The target is a MoaD/ThiS family protein from Candidatus Methanosuratincola sp., possibly a single domain of it: MKVRVTYMAVLRGVSEIPEREIEFNGSTLGDLVEFLRATEPAALKSRMFDESSRMRADIVVFINDADSMLTGGMAAPLKDGDEVVFLPSVHGG

The starting binder is a nanobody (VHH): QVQLVESGGGLVQAGGSLRLSCAVSGRTSSVRSVGWFRQAPGKEREFVAGINWNRGSTYVADSAKGRFTISRDNAKNSVYLQMDSLKPEDTALYYCAALSLNFRRLMRYPEAYDYWGQGTQVTVSS

Computed backbone of the complex, before any changes:
């Protein structure tokens, strides 16, 4: 399937192409994240994933206009043409 | 590539009104949403209101709901924040910012915005 991936904030700064279409085998956010873990440059991966290869807790993921945690987390379904946004967000006062 | 300039700030008595303007220039075709944020001394920058460029859909933070209205003039590439029933708590430096996506839920995250204005001061006296 094919989705559009956008990296924002500090992820944009360490990404060569922060907005692009990604074609991968799978149907869920978890499948996409596994593909990105295998294919993205080291600088981007070190900011996205911790030493246990889990996505860092400060990264909010949107599938279209929905927070992925509300649609199933890593099990959240994806469709062709979906837009997936990775946003590191610092906590505020 | 995108410049934003705020204007319309000033000193106003509690209960009064101000209208802020945000002039957007440069590569405006990449702008999908505009948000207004504010920052009071010693506090974090907080979302006030946002507008979707194409649909004109608006979103207002709970603290401003019923008092503030956001609008856009497409011909002037400008966004406005009408602030009514102002309170001393509204005293802050107000910023507009441009976002390259039209996701409603992204509008409240300052980290999602790539371009920021310099800010305009709003001071509400009691």
């Amino acid at each position: 399937m094919k989705v559009r991936v956008t990296y924002m904030a500090v992820l944009r700064g360490v990404s060569e192409i922060p907005e692009r279409e990604i074609e991968f085998n799978g149907s869920t956010l978890g499948d996409l994240v596994e593909f990105l873990r295998a294919t993205e440059p080291a600088a981007l991966k070190s900011r996205m994933f911790d030493e246990s290869s889990r996505m860092r807790a400060d990264i909010v993921v949107f599938i279209n206009d929905a927070d992925s945690m509300l649609t199933g987390g890593m099990a959240a379904p994806l469709k062709d043409g979906d837009e997936v946004v990775f946003l590191p967000s610092v906590h505020g006062g | 590539q995108v410049q934003l300039v705020e204007s319309g700030g000033g000193l106003v008595q509690a209960g009064g009104s101000l209208r802020l303007s945000c002039a957007v220039s440069g590569r405006t075709s990449s702008v999908r949403s505009v948000g207004w944020f504010r920052q009071a001394p010693g506090k974090e920058r907080e979302f006030v209101a946002g507008i979707n460029w194409n649909r004109g859909s608006t979103y207002v933070a709970d603290s401003a709901k019923g008092r503030f209205t956001i609008s856009r003039d497409n011909a002037k590439n400008s966004v406005y924040l009408q602030m009514d029933s102002l309170k001393p708590e509204d005293t802050a430096l107000y910023y507009c910012a441009a976002l390259s996506l039209n996701f409603r839920r992204l509008m409240r995250y300052p980290e999602a915005y790539d371009y920021w204005g310099q800010g305009t001061q709003v001071t509400v006296s009691s």

The site spans the target's strand residues F62, E83, V85 and L87, loop residues M8, N64, D65 and S89, and R12 on a helix. The nanobody meets it with its CDR3 loop and is numbered sequentially, without an antibody numbering scheme. All structures are computed, and each shift in binding is a prediction that no measurement has checked. Every trial makes replacements in the current lead, the best design so far, and is compared with it.

Trial 1. What does F103K/R105H do to the starting nanobody?

Result: Predicted binding is much weaker. In the starting design, F103 lies against the target's F62, N64, D65, E83 and V85, while R105 touches F62 and hydrogen bonds with D65. The variant has no reliable placement, so its contacts are unknown. Putting a charge where a ring met nonpolar side chains could be costly, but the two replacements cannot be separated.

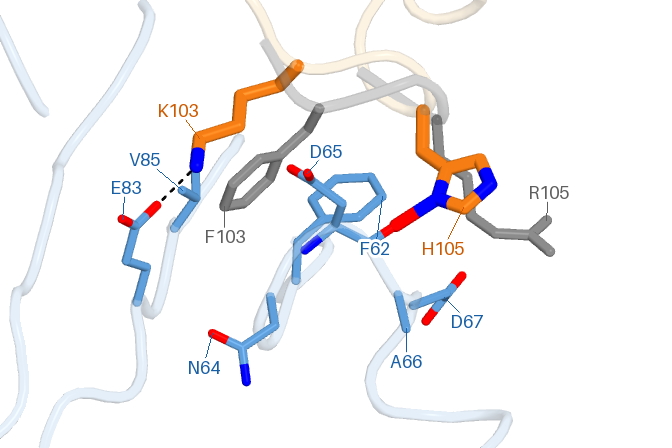
F103K/R105H near the target's F62, D65 and V85, with old side chains gray, new ones orange and target residues blue. Dashes in these pictures mark polar contacts in a single prediction; the discussion ignores those that don't recur across predictions.

Trial 2. How does R105S/D114Q compare with the starting design?

Result: The modelled interaction gets stronger, and this becomes the current lead. S105 keeps arginine's packing and backbone-mediated bonds at the target's F62 and D65, and adds a side-chain hydrogen bond to D65. A short hydroxyl plausibly suits that nearby carboxylate. Q114 still touches the target's R12 but gives up aspartate's salt bridge, so the pair gains despite that loss.

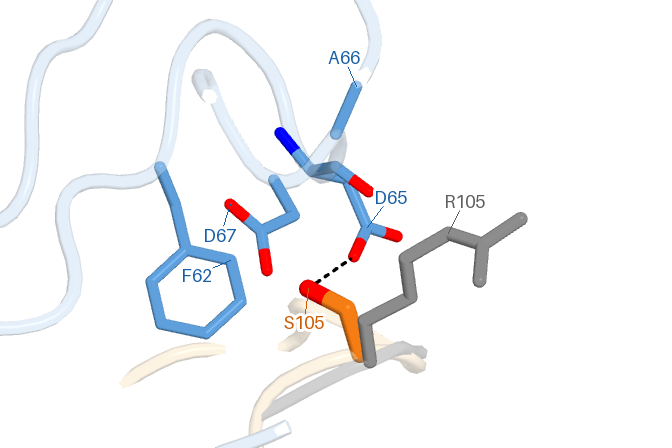
R105S beside the target's F62 and D65.

Trial 3. What follows from Y109W in CDR3?

Result: The variant scores below the current lead. Tyrosine rests on the target's F62, L87, S89 and G92 and hydrogen bonds to the backbone of G93. Tryptophan keeps F62, L87 and S89 and reaches V60, but loses both glycines. The nanobody's framework residue E44 also loses its hold on the target's H91. The larger ring, lacking a hydroxyl, seems to fit the target's C-terminal tail less well.

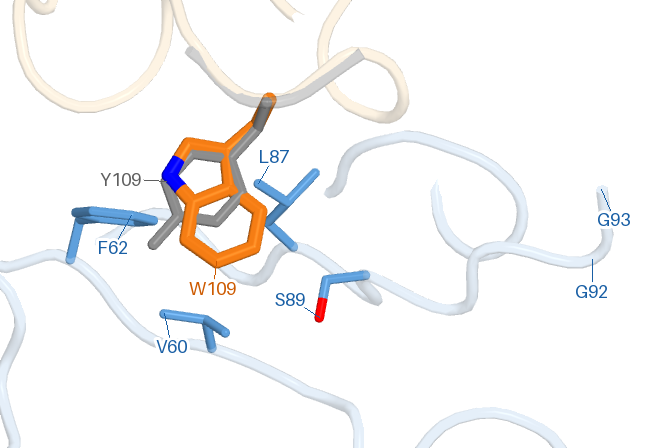
Y109W among the target's V60, F62, L87, S89, G92 and G93.

Trial 4. Does L106I/R108K change predicted binding?

Result: Predicted binding is essentially unchanged, and the current lead stays. L106 sits on the target's M8, F62 and V85, whereas isoleucine sits on F62 and L87, perhaps an even trade of nonpolar surface. R108 only grazes the target's G93, and lysine makes no lasting contact, so little appears to be at stake there.

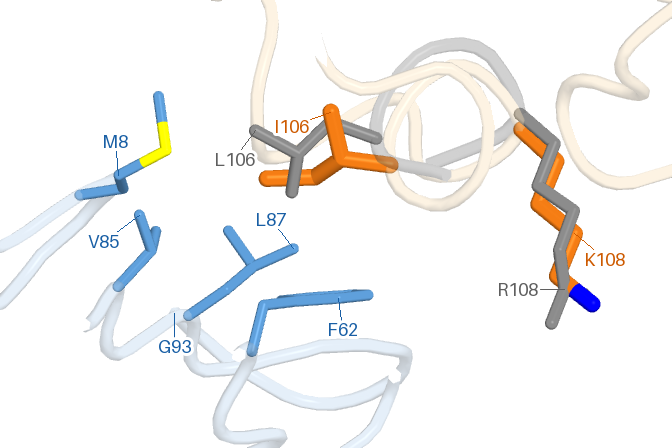
L106I/R108K with the target's M8, F62, V85, L87 and G93.

Trial 5. How does the nanobody fare with F103L/S105F?

Result: The modelled interface deteriorates sharply, and no trustworthy arrangement emerges. Leucine is hydrophobic but lacks the flat ring that F103 spreads between the target's F62 and V85. Phenylalanine at 105 removes the hydroxyl that bonds to the target's D65. This trial alone cannot say which loss matters.

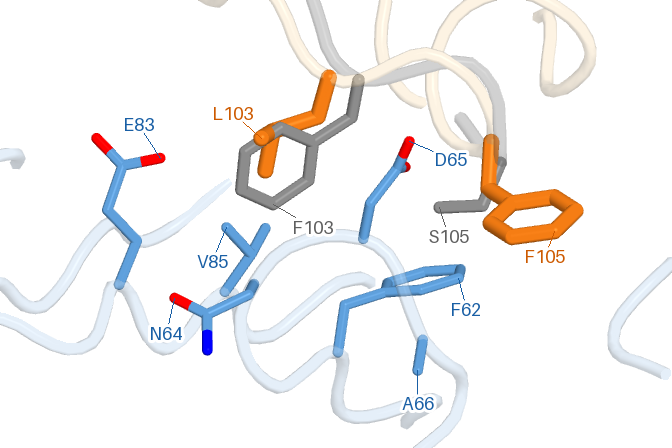
F103L/S105F near the target's F62, N64, D65 and V85.

Trial 6. What is the effect of L101N/A112M?

Result: Predicted binding is greatly reduced. In the current lead, L101 touches the target's T6 and M8, and A112 touches L87. Asparagine makes the first position polar, while methionine puts a long chain where a methyl group already reaches the target. Crowding at L87 is conceivable, but the variant's position is too uncertain to show it.

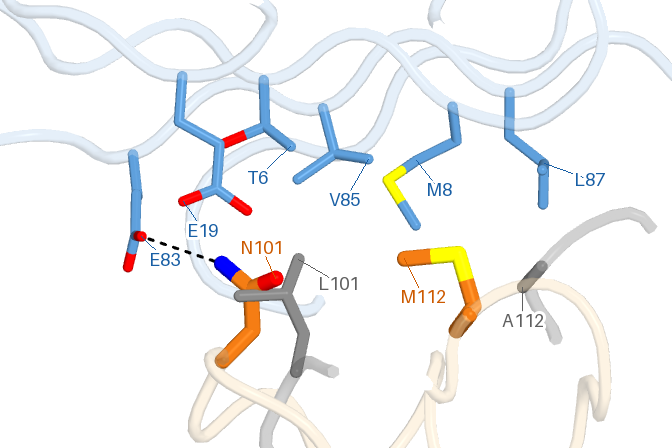
L101N/A112M with the target's T6, M8 and L87.

Trial 7. Where does F103N/L106W stand against the current lead?

Result: It scores far below, with no dependable model of the complex. The nanobody's F103 and L106 both cover the target's F62 and V85. Asparagine removes much of that nonpolar cover, and tryptophan demands far more room than leucine, so either could disturb this shared patch.

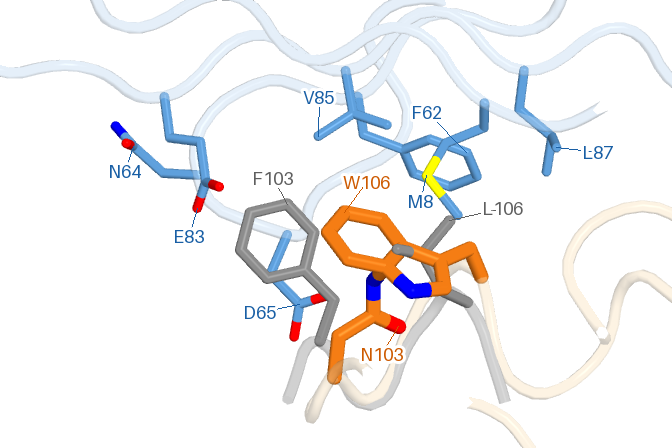
F103N/L106W around the target's M8, F62 and V85.

Trial 8. What happens with S105L/Y109T?

Result: The modelled interaction gets much weaker, and the nanobody finds no settled position. Leucine cannot make serine's side-chain bond to the target's D65. Threonine retains a hydroxyl but is probably too short to span the target's F62, L87 and tail as Y109 does. Their separate costs are unknown.

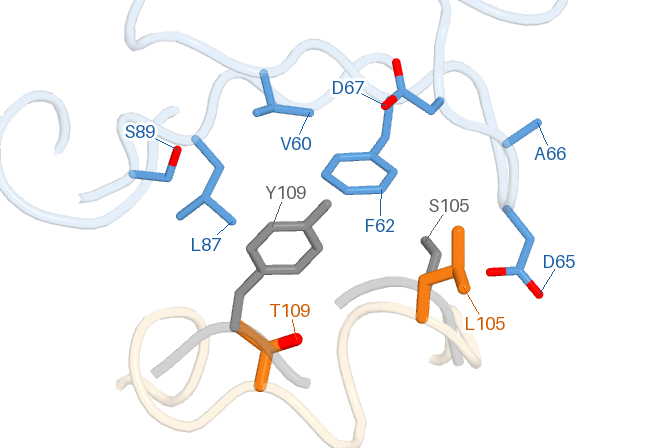
S105L/Y109T with the target's F62, D65, L87 and S89.

Trial 9. What does S105F do on its own?

Result: Predicted binding stays about level, and the replacement is not kept. F105 still packs against the target's D65 and bonds to it through its own backbone. It loses the other D65 bonds and the F62 contact, and the nanobody's E44 stops packing against the target's H91. Serine's hydroxyl therefore looks dispensable, which points to F103L as the likelier problem in trial 5.

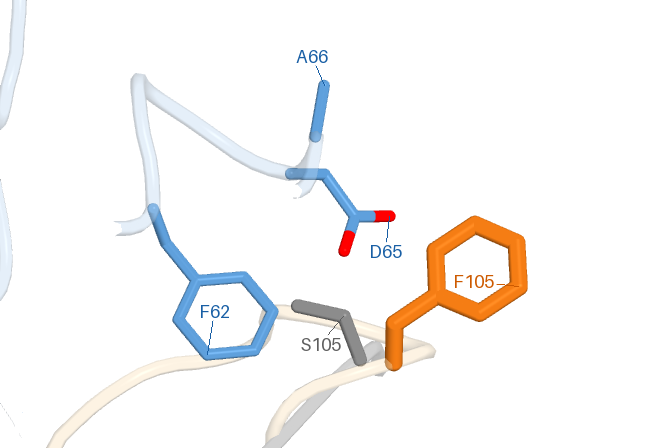
S105F beside the target's F62, D65 and A66.

Trial 10. How does F103Q/A112L affect the modelled interface?

Result: It deteriorates badly, leaving no credible docked structure. Glutamine puts a flexible polar chain in place of the ring on the target's F62 and V85, and leucine adds bulk where A112 meets the target's L87. Each echoes an earlier unfavorable pair, though neither is isolated here.

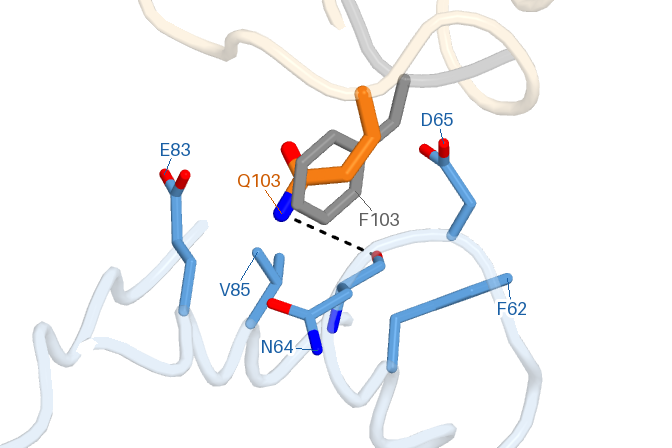
F103Q near the target's F62, N64, D65, E83 and V85.

Trial 11. What comes of L99I/L106F?

Result: Predicted binding is far weaker, and the new contacts cannot be read with confidence. L99 only brushes the target's M8, while L106 nestles against M8, F62 and V85. Both positions stay hydrophobic, so shape is the likely issue. A ring may fit poorly at 106, or branching close to the backbone at 99 may disturb the loop.

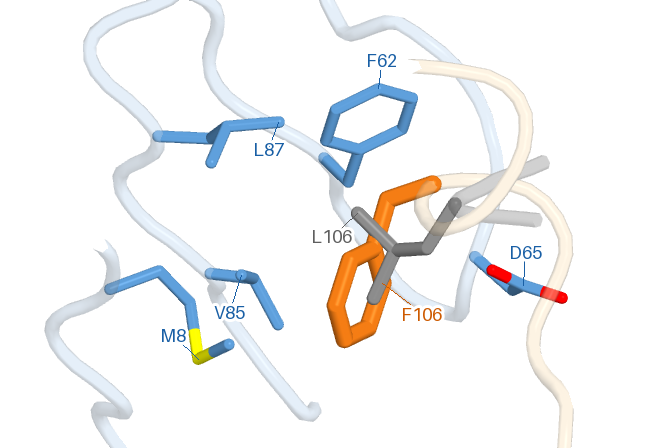
L106F among the target's M8, F62, V85 and L87.

Trial 12. What does S105P do to the interaction?

Result: The modelled interaction gets dramatically weaker, with no convincing placement. Arginine, serine and phenylalanine at 105 all form a backbone hydrogen bond to the target's D65. Proline has no backbone NH to donate and also restricts the loop's shape. Since phenylalanine is tolerated, the backbone probably matters more here than the side chain.

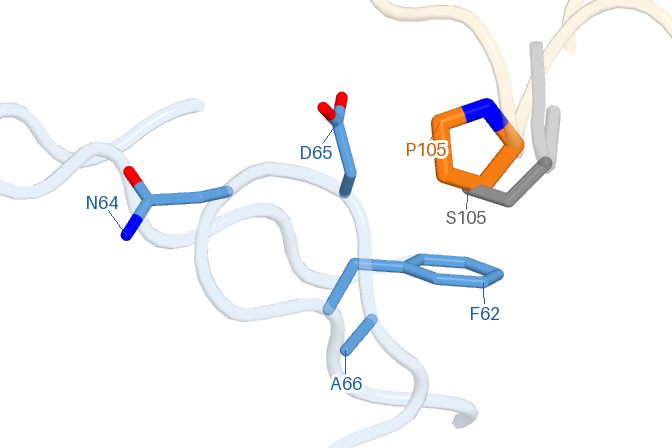
S105P next to the target's F62, N64 and D65.

Trial 13. How does R104W/S105Y compare with the current lead?

Result: The pair scores well below it. R104 bonds to the target's D65 through its backbone, as does S105. The variant's placement is unresolved, but adjacent large rings might keep this stretch from approaching D65. Bulk at 105 alone is an unlikely explanation, given S105F.

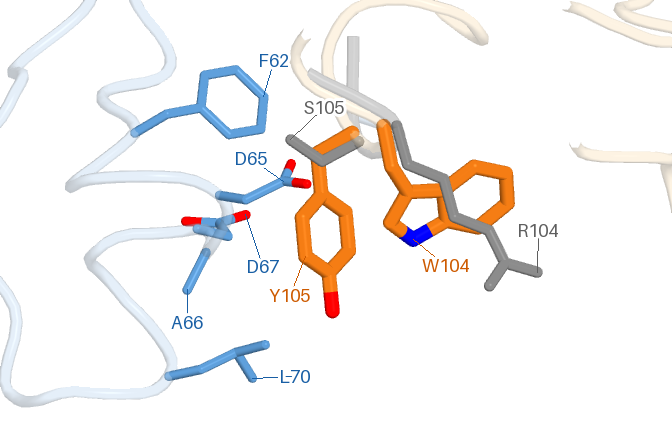
R104W/S105Y near the target's F62, D65, D67 and L70.

Trial 14. What does S100N/L106I bring?

Result: Predicted binding is about the same, so neither replacement carries forward. S100 hardly reaches the target's E19, whereas the longer asparagine hydrogen bonds to it. I106 keeps the target's M8 and F62 and swaps V85 for L87. The nanobody's E111 gains a bond to the target's H91, while E44 loses its packing there. The added hydrogen bonds bring no net gain, and isoleucine again seems acceptable at 106.

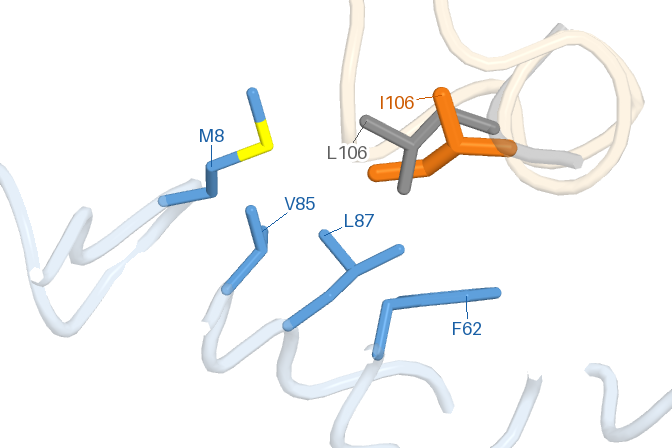
L106I with the target's M8, F62, V85 and L87.

Trial 15. What is the outcome of R108I/Y109A?

Result: Predicted binding is severely reduced, and the model cannot place the nanobody reliably. R108 makes only a glancing contact with the target's G93, whereas Y109 covers F62, L87, S89 and G92. Cutting that ring back to a methyl group is the more plausible cause, although isoleucine may contribute.

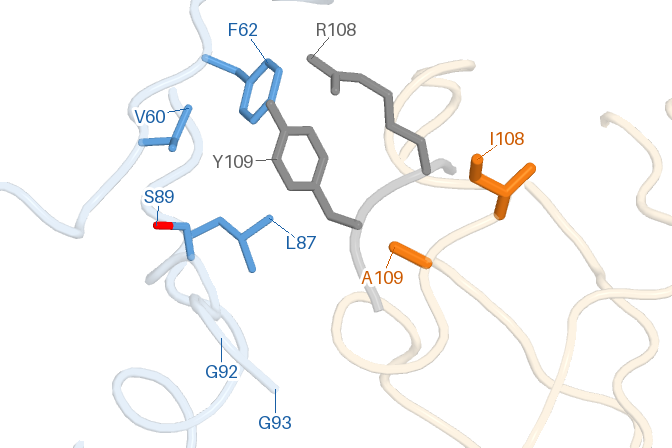
R108I/Y109A near the target's F62, L87, S89, G92 and G93.

Trial 16. How does the design respond to P110V in CDR3?

Result: Predicted binding is improved, and the current lead now carries R105S/P110V/D114Q. Neither proline nor valine stays in contact with the target, and the nanobody's E44 loses its packing against the target's H91, so the contacts do not explain the gain. Freeing the backbone from proline's ring might help the neighboring Y109 and E111 settle.

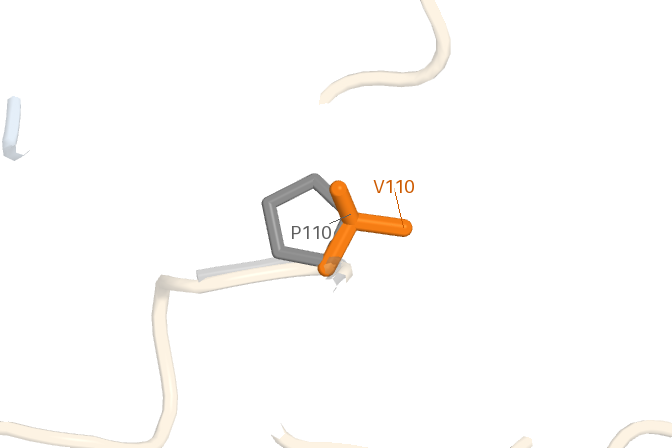
P110V, with no target residue close enough to be drawn.

Trial 17. What happens when F103H is introduced?

Result: The variant scores far below the current lead. Histidine still touches the target's N64, D65 and V85, and forms hydrogen bonds to E83 and the backbone of N64, but it loses F62. The nanobody's L101 picks up the target's V85, while L106 loses M8. The new polar bonds apparently cannot make up for a large nonpolar ring on F62, a reading consistent with the lysine, leucine, asparagine and glutamine variants at 103.

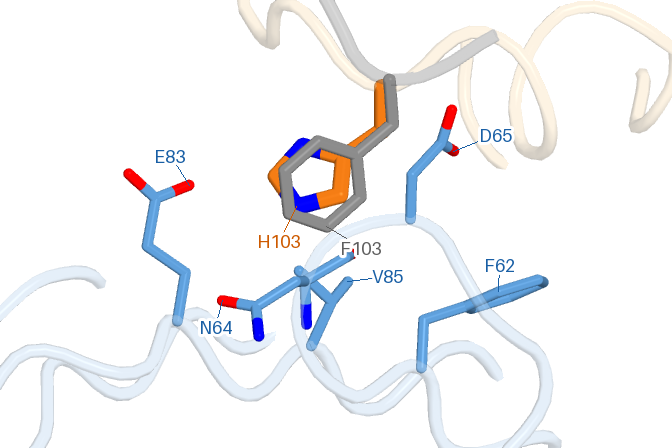
F103H among the target's F62, N64, D65, E83 and V85.

Trial 18. How does S105L/Y109W fare?

Result: Predicted binding is much weaker, and the complex has no well-defined arrangement. Leucine removes serine's side-chain bond to the target's D65. Tryptophan replaces a tyrosine that here bonds to the backbone of the target's G92. Y109W alone is unfavorable in trial 3, but the larger drop here may also reflect leucine or the changed lead.

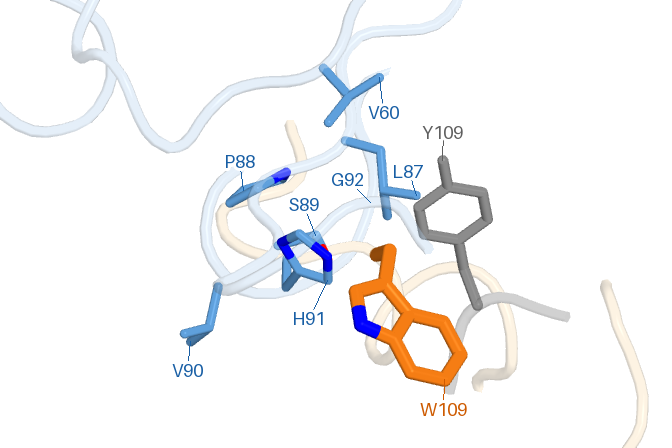
Y109W, with the variant laid onto the earlier design's pose, near the target's V60, L87, S89, H91 and G92.

Trial 19. What does L101S/R104T do?

Result: The modelled interface improves, and the pair joins the current lead. L101 rests on the target's T6 and M8, whereas serine only skims M8. T104 preserves arginine's backbone hydrogen bond to the target's D65. No added contact accounts for the gain, though smaller side chains might let the loop seat more easily. The tolerance of a polar residue at 101 shifts suspicion in trial 6 toward A112M.

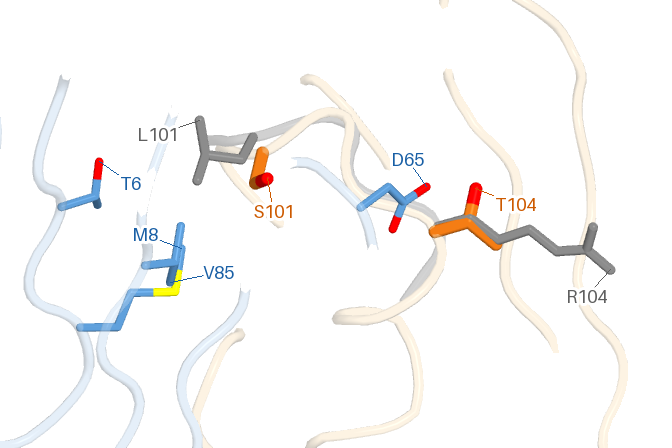
L101S/R104T with the target's T6, M8, D65 and V85.

The best design overall carries L101S/R104T/R105S/P110V/D114Q, and its predicted binding is far stronger than that of the starting nanobody: QVQLVESGGGLVQAGGSLRLSCAVSGRTSSVRSVGWFRQAPGKEREFVAGINWNRGSTYVADSAKGRFTISRDNAKNSVYLQMDSLKPEDTALYYCAALSSNFTSLMRYVEAYQYWGQGTQVTVSS

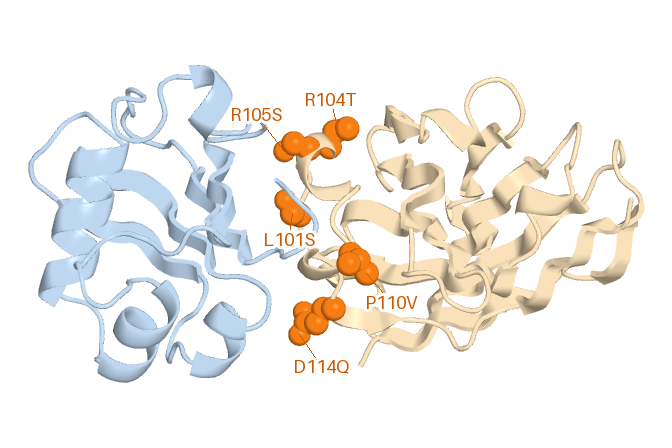
The whole final complex, with the target pale blue, the binder pale orange and the side chains that differ from the start as orange spheres.

The predictions favor a binder that covers the target's nonpolar patch at M8, F62, V85 and L87 with closely fitting side chains. That means phenylalanine at 103, leucine or isoleucine at 106, tyrosine at 109 and, on less direct evidence, a small alanine at 112. At the polar edges, they favor backbone hydrogen bonds from 104 and 105 to the target's D65, with threonine and serine serving well. The best design also bonds to the target's S89, V90 and H91 through E111, and to H91 through E44. Valine is preferred to proline at 110, and neither a leucine at 101 nor a salt bridge to the target's R12 appears necessary.

The clearest things to avoid are histidine at 103, proline at 105 and tryptophan at 109, each unfavorable on its own in the predictions. Other replacements of F103, small residues at 109, aromatic rings at 106 and bulk at 104 or 112 also look risky, though they are tested only in pairs.